# Editing a minibinder against maltose O-acetyltransferase

Our target is maltose O-acetyltransferase from Bacteroidales.

Target sequence: MKRLILSILKQFRKIKSVFYTFLCKRMLHTYGSIGVSGYSKISSSAIVDVGHHVSFNGMQITGWGRVKIGDYFHSGTNVKIMLGSHDYDHGEAIPYGEEVTHKNVVIDDFVWLGSDVIISGNVHIEEGAIVAIGSVVVKDVPPYAIVGGNPAKIIKYRDIEHFKKLKKEKRFH

Starting binder: SDLAELKANMAKLKEHLRELKKLLKELLESGDPKYDDDIKMIRKLMRDTRPAMKMGRENIAMAEAD

Modelled complex:
Amino acid sequence: MKRLILSILKQFRKIKSVFYTFLCKRMLHTYGSIGVSGYSKISSSAIVDVGHHVSFNGMQITGWGRVKIGDYFHSGTNVKIMLGSHDYDHGEAIPYGEEVTHKNVVIDDFVWLGSDVIISGNVHIEEGAIVAIGSVVVKDVPPYAIVGGNPAKIIKYRDIEHFKKLKKEKRFH
Amino acid sequence: SDLAELKANMAKLKEHLRELKKLLKELLESGDPKYDDDIKMIRKLMRDTRPAMKMGRENIAMAEAD
């Protein structure tokens, strides 16, 4: 009895991921192998490229610019990326005119973003970085750094030798 | 293809809904309170299936239009 119900529940979750992934792919410029487990909303003003072996729980991307996400990227829920917006100082209307700024976000391979992370471009999050839950990233994050807070600051680094060993042995998730 | 995968998963979802409806009917007809937690889990899964089926139909329609 309970084994059948739990089996159906497990398959139901997989089916939902197929549907969320299809919807997300329609909003991406290019993509490799991805799995998406929640609703995504990507503005038509954003050009988004995603690599291979990527797994996330939906993503909200707004504004003008580009996002590039590398391989083996993982995130929790409710991640937001804010790109360029209205140019309030160089337009012909208040609070802003028709002019927009463009911003870019680059996320390298093996980056892990916690739930409720906000990224405000222009930002480069480098290989193996971890961004703690609830953080607001407004500056570049160096390789293997673990950052947190609002604004996000370096808390510590990964065990870099351990990371490099696993990468050399291709022990990827 | 995307359309073939979407259709296969929709068919699985429809089959699971039929299985759950049959099982729910049997447990309710038993009247045995030892199944109360199972009934609750089945009802929740059936309730969540409706929006998933709507999304699946919309996905298939989009893929057919491509």

Every structure we discuss is computed, so every effect on binding is a prediction, not a measurement.

## Met10Ala

We begin in the binder's first helix, shortening Met10, which only grazes the target's Phe19, to alanine. Predicted affinity rises sharply, and this mutant becomes the parent sequence, the one we build on. Ala10 still just brushes Phe19, but the binder's Ala52 gains contact with target Lys16, and its Asn59 with Phe19. Removing bulk may let the second helix settle closer.

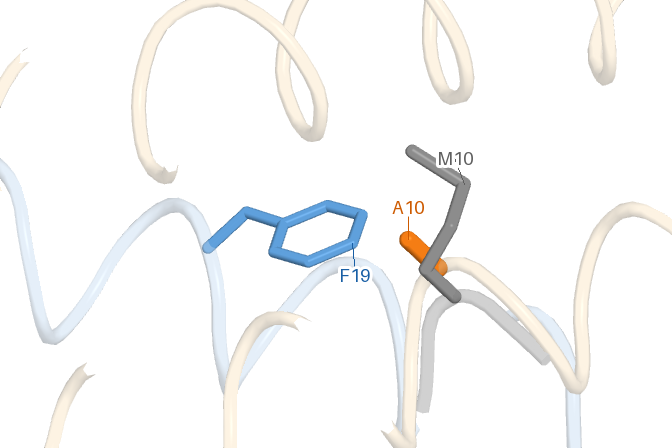
Met10Ala beside target Phe19, with the old side chain gray, the new one orange and the target's residues blue. Throughout, dashed lines are the polar contacts of just the one model drawn; the description keeps to bonds found in a majority of the models.

## Leu13Ile

One turn along, Leu13 rests against the target's Phe12 and Ile15. With isoleucine there, the mutant scores below the parent sequence. Both contacts persist, and binder Leu23 even picks up target Ile5, so the contacts don't explain the loss.

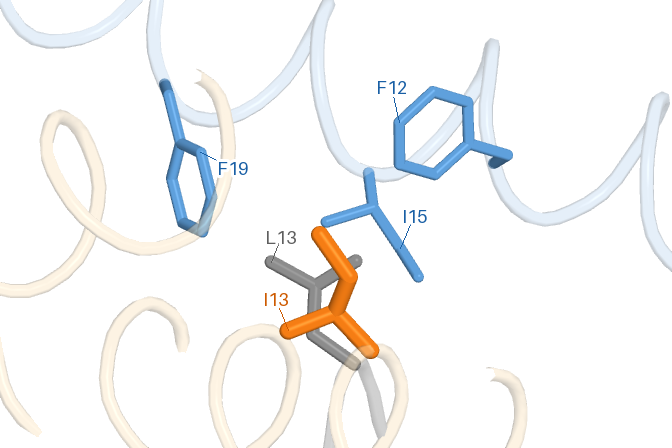
Leu13Ile with target Phe12, Ile15 and Phe19.

## Asn59Trp

In the second helix, Asn59 hydrogen-bonds to the backbone of target Phe19 and lies against Phe19, Phe22 and Leu23. What does tryptophan do here? The modelled interface deteriorates badly, leaving no reliable bound arrangement. Its double ring is probably too large for the space.

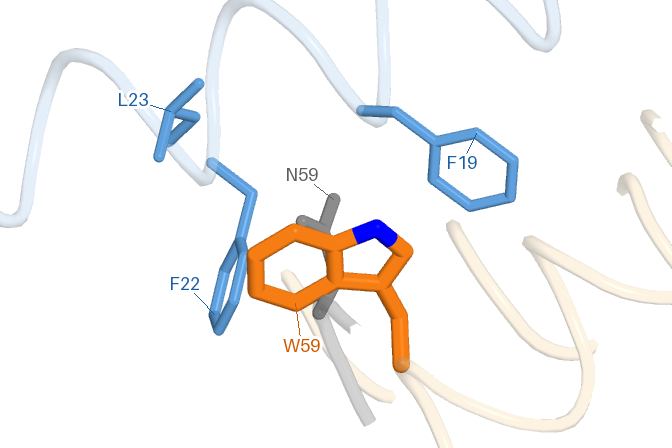
Asn59Trp among target Phe19, Phe22 and Leu23.

## Tyr35Phe and Gly56Asp

Now two second-helix edits: Tyr35, against target Met1, becomes phenylalanine, and Gly56, just reaching target Phe19, becomes aspartate. Predicted affinity falls steeply, and the binder cannot be placed with confidence. A charge beside that aromatic ring is a plausible cause, but we can't separate it from the loss of tyrosine's hydroxyl.

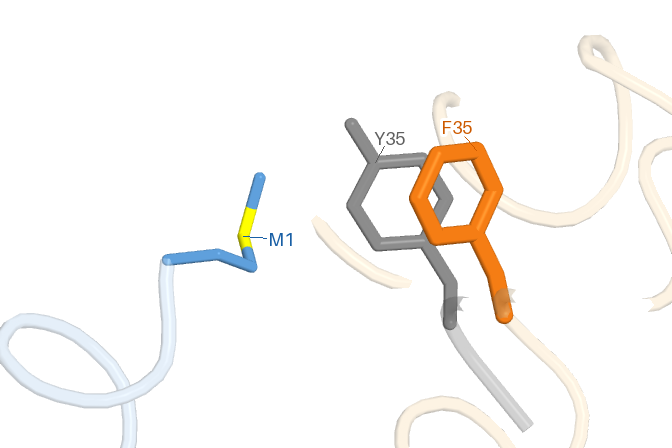
Tyr35Phe near target Met1, overlaid on the parent's pose.

## Asp2Ala and His16Tyr

In the first helix, alanine replaces Asp2, which touches target Phe22, and tyrosine replaces His16, which touches target Ile8 and Gln11. The pair scores below the parent sequence. Tyr16 keeps those partners and adds Ile15, and binder Thr49 gains target Phe12, but Ala2 has no lasting contact. Either that loss or the larger ring could be responsible.

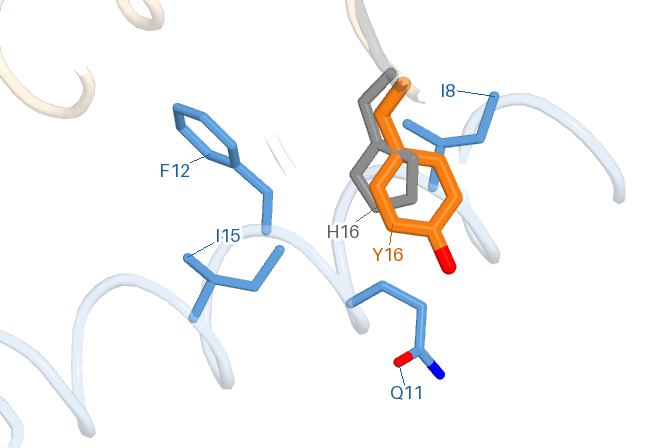
His16Tyr with target Ile8, Gln11, Phe12 and Ile15.

## Asp48Pro

Midway along the second helix, Asp48 leans on target Phe12, and this mutant makes it proline. The modelled interface deteriorates severely, with no dependable pose. Proline lacks the backbone hydrogen that a helix relies on, so it probably distorts this stretch.

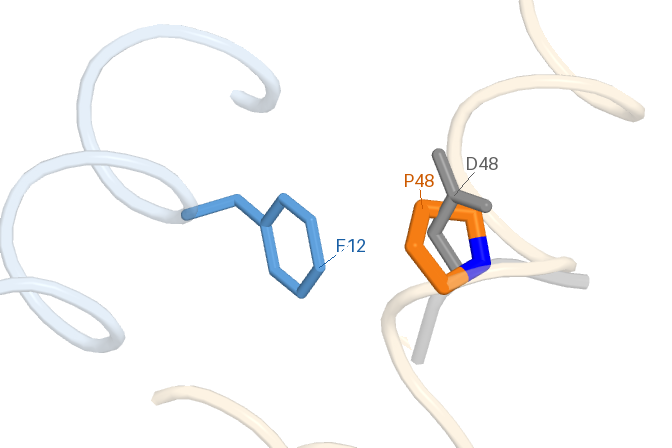
Asp48Pro beside target Phe12, overlaid on the parent's pose.

## Lys22Arg and Leu23Ile

Next come neighbours in the first helix. Lys22, with no stable target contact, becomes arginine, while Leu23, against target Met1, becomes isoleucine. The modelled interface improves, and both edits join the parent sequence. Ile23 keeps Met1 and adds target Leu4, which Arg22 also skims. Covering that hydrophobic side chain may be the benefit, though neither edit can take the credit alone.

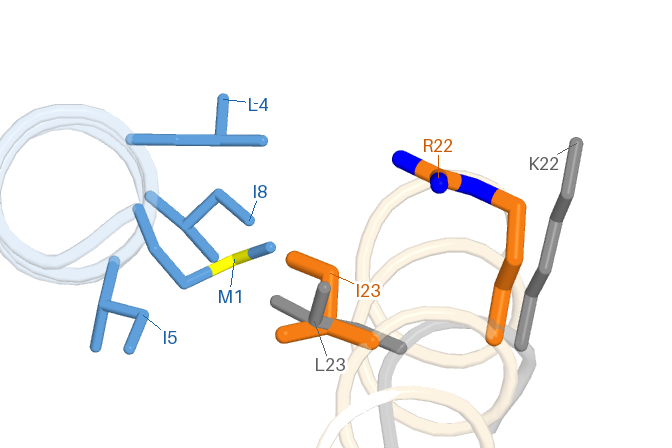
Leu23Ile and Lys22Arg with target Met1, Leu4, Ile5 and Ile8.

## His16Leu

We return to the binder's His16, against target Ile8 and Gln11, this time with leucine. Predicted affinity rises, and we carry the edit forward. Leu16 has the same partners, while binder Met41 loses touch with target Leu6. A compact aliphatic side chain plausibly suits Ile8 better than the ring of histidine or tyrosine.

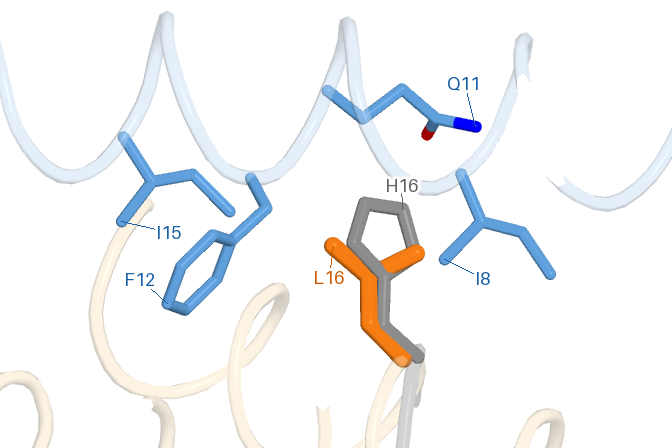
His16Leu with target Ile8, Gln11, Phe12 and Ile15.

## Glu19Ile

A turn further on, Glu19 also lies against target Ile8, and here it becomes isoleucine. This mutant scores far below the parent sequence and yields no trustworthy complex, so we have no contacts to explain why. Perhaps this position needs a flexible, helix-friendly side chain whose charged tip can reach water.

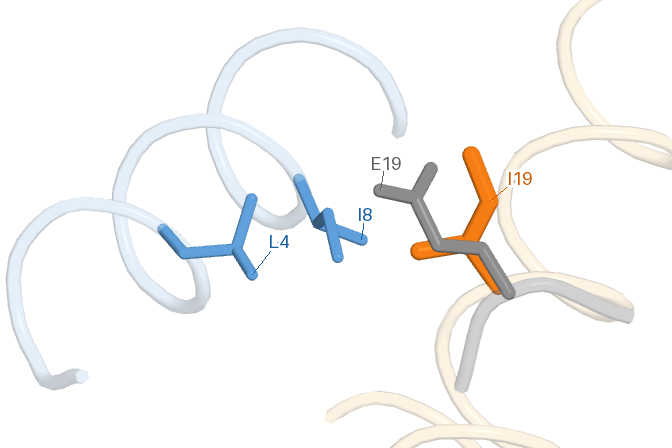
Glu19Ile near target Leu4 and Ile8, overlaid on the parent's pose.

## Lys12Gly and Asn59Arg

Lys12, in the first helix, hydrogen-bonds to target Gln11 and touches Ile15. It becomes glycine, while Asn59, bonded to the backbone of target Phe19, becomes arginine. Predicted affinity falls a long way, and the binder's placement turns uncertain. Glycine removes a bonding side chain and may loosen the helix, and arginine brings bulk and charge to a hydrophobic patch. Either could be enough.

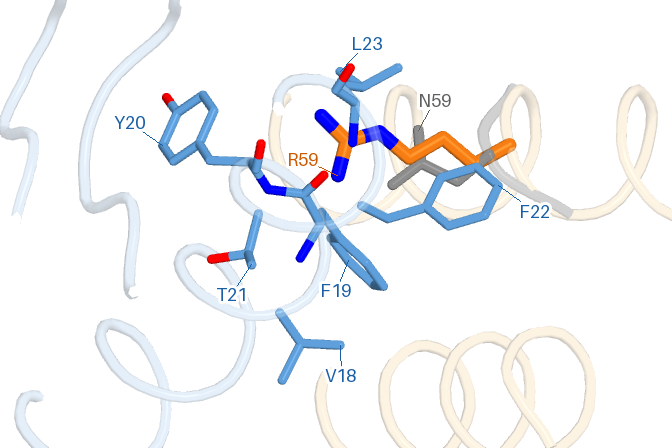
Asn59Arg near target Phe19, Phe22, Leu23 and their neighbours, overlaid on the parent's pose.

## Tyr35Leu and Ile42Trp

In the second helix, Tyr35, now only brushing target Met1, becomes leucine, and Ile42, on target Ile5, becomes tryptophan. The modelled interface deteriorates. Trp42 reaches Ile8 as well as Ile5, but Leu35 makes no steady contact. The binder's Asn9, Ile23 and Asp38 also lose target Ile15, Met1 and Ile5, respectively. The large ring may be propping the chains apart, although the edits aren't tested separately.

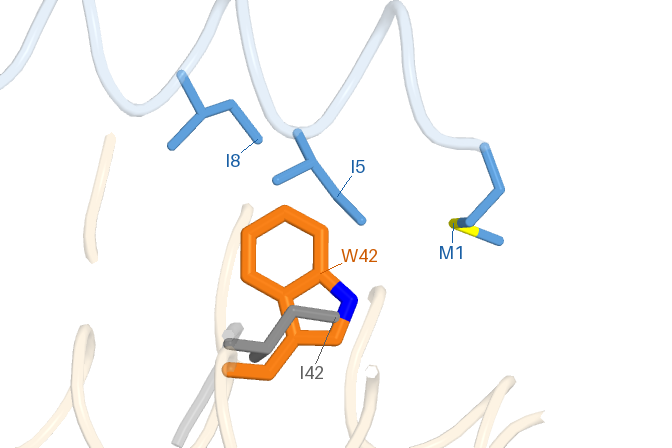
Ile42Trp with target Met1, Ile5 and Ile8.

## Asp38Phe and Met55Val

Staying in that helix, phenylalanine replaces Asp38, which touches target Ile5, and valine replaces Met55, which spans target Phe19, Tyr20 and Leu23. The result scores far below the parent sequence, without a convincing bound structure. Valine may be too short to cover methionine's patch, or phenylalanine may crowd Ile5.

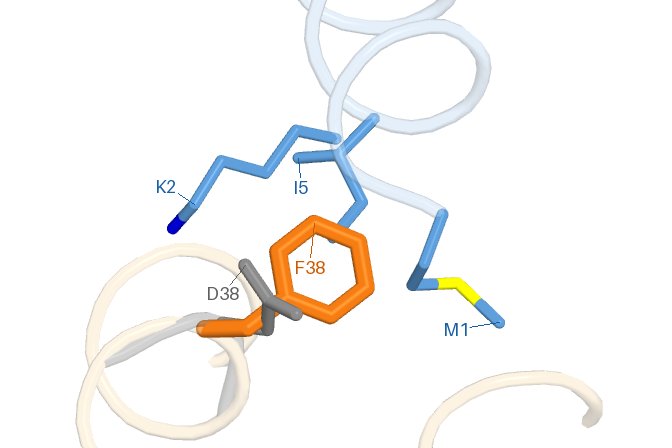
Asp38Phe near target Met1, Lys2 and Ile5, overlaid on the parent's pose.

## Leu6Met

Early in the first helix, the binder's Leu6 sits against target Phe19 and Phe22. With methionine in its place, predicted affinity falls. Met6 keeps both rings and adds target Val18, so lost contacts aren't the explanation. A more flexible chain may simply cost more to hold still.

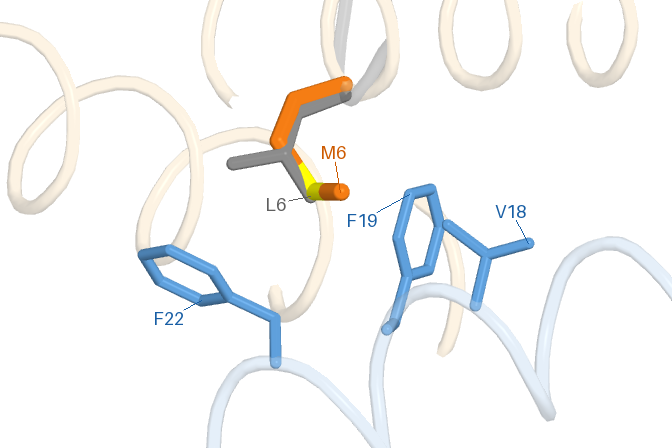
Leu6Met with target Val18, Phe19 and Phe22.

## Gly56Lys

Here the second helix's Gly56, in glancing contact with target Phe19, changes on its own to lysine. The modelled interface deteriorates drastically, and no reliable pose emerges. Taken with the earlier aspartate mutant, this suggests little tolerance for bulk or charge here.

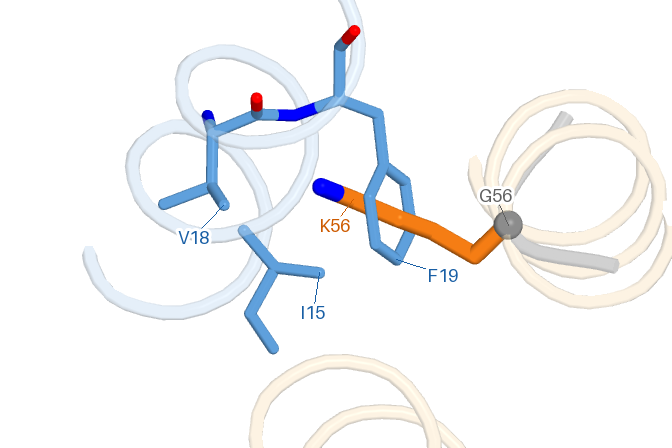
Gly56Lys near target Ile15, Val18 and Phe19, overlaid on the parent's pose.

## Asn59Leu

Now leucine replaces the binder's Asn59, with its backbone hydrogen bond and its packing against target Phe19, Phe22 and Leu23. Predicted affinity is essentially unchanged, and the parent sequence stays. Leu59 touches all three residues without the bond, while binder Ala52 loses target Lys16, and binder Met62 loses Phe22 and Leu23. Hydrophobic packing may offset those losses. Since leucine is close to asparagine in size, unlike tryptophan or arginine, fit seems to matter more than the bond.

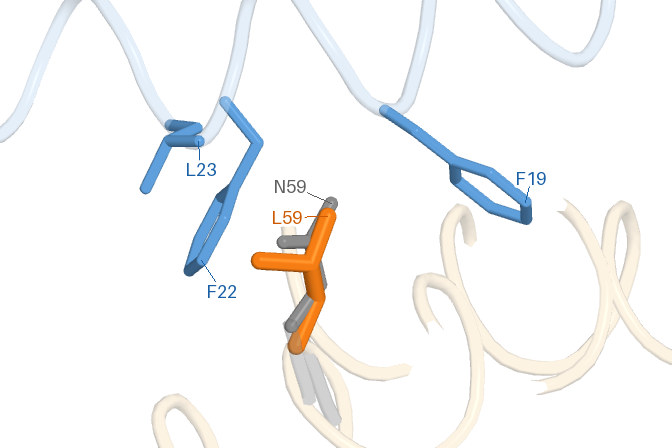
Asn59Leu among target Phe19, Phe22 and Leu23.

## Leu13Phe

Back in the first helix, Leu13, against target Phe12 and Ile15, becomes phenylalanine. The mutant scores below the parent sequence. Phe13 keeps both partners, and the binder's Leu20 and Asp38 gain target Phe12 and Lys2, respectively. However, its Asp48 and Ala52 both lose Phe12. With isoleucine also disfavored, this site appears to prefer leucine's particular shape.

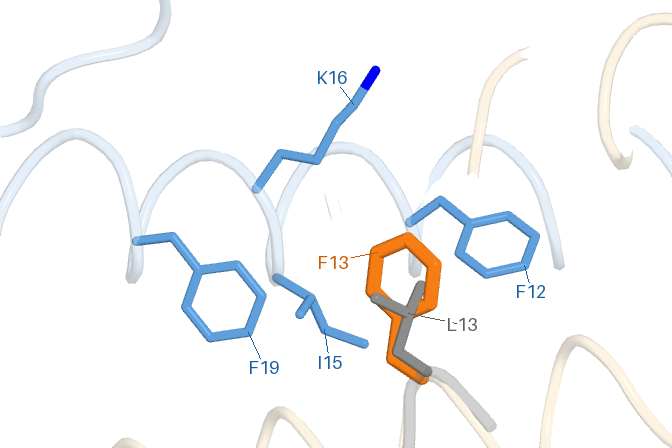
Leu13Phe with target Phe12, Ile15, Lys16 and Phe19.

## Ile23Phe and Met62Asp

The first helix's Ile23, on target Met1 and Leu4, becomes phenylalanine. The second helix's Met62, on target Phe22, Leu23 and Arg26, becomes aspartate. Predicted affinity falls heavily, and we get no credible complex. Aspartate could in principle pair with Arg26, but it gives up methionine's hydrophobic reach, and the new ring may not fit. We can't tell which matters more.

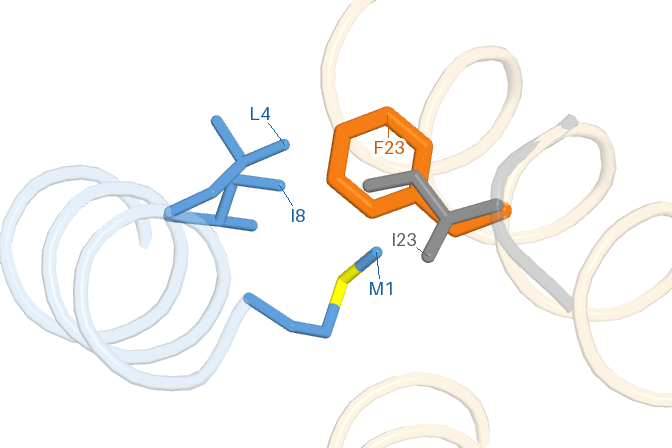
Ile23Phe near target Met1, Leu4 and Ile8, overlaid on the parent's pose.

## Met10Ala, His16Leu, Lys22Arg and Leu23Ile together

The best design carries these four edits. It scores far above the starting binder, and its interface is predicted with confidence.

Final binder: SDLAELKANAAKLKELLRELKRILKELLESGDPKYDDDIKMIRKLMRDTRPAMKMGRENIAMAEAD

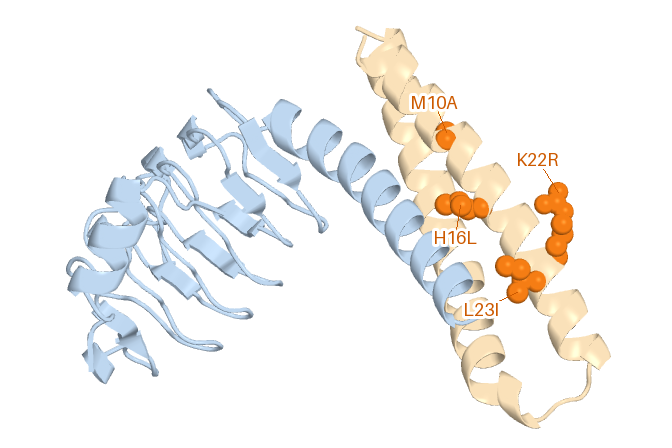
The final complex, with the target pale blue, the binder pale orange and the side chains that differ from the start as orange spheres.

So what does this target want? The predictions favor two helices covering its largely hydrophobic helical face, from Met1 to Arg26, with closely fitted, mostly aliphatic side chains. On the binder's first helix, that means Leu6 against target Phe19 and Phe22, Leu13 against Phe12 and Ile15, and Leu16 against Ile8. Ile23, favored together with Arg22, covers target Met1 and Leu4.

On the second helix, Met41 and Ile42 meet target Ile5, and Leu45 meets Leu9. The long side chains of Met55 and Met62 cover the patch around target Leu23. Near target Phe19, the predictions favor small residues at binder positions 10 and 56, and a medium one, asparagine or leucine, at 59.

Polar residues have their place in the model too. The binder's Lys12 hydrogen-bonds to target Gln11, its Asp66 forms a salt bridge with target Arg26, and its Glu19 is strongly preferred to isoleucine.

The predictions argue against proline at binder position 48, bulk or charge crowding target Phe19, and large rings at binder positions 13 and 59. Rings at 16, 23, 38 and 42 are suspect as well, though each appears only alongside another edit. And an added contact is no guarantee: several mutants reach new target residues while their predicted affinity falls.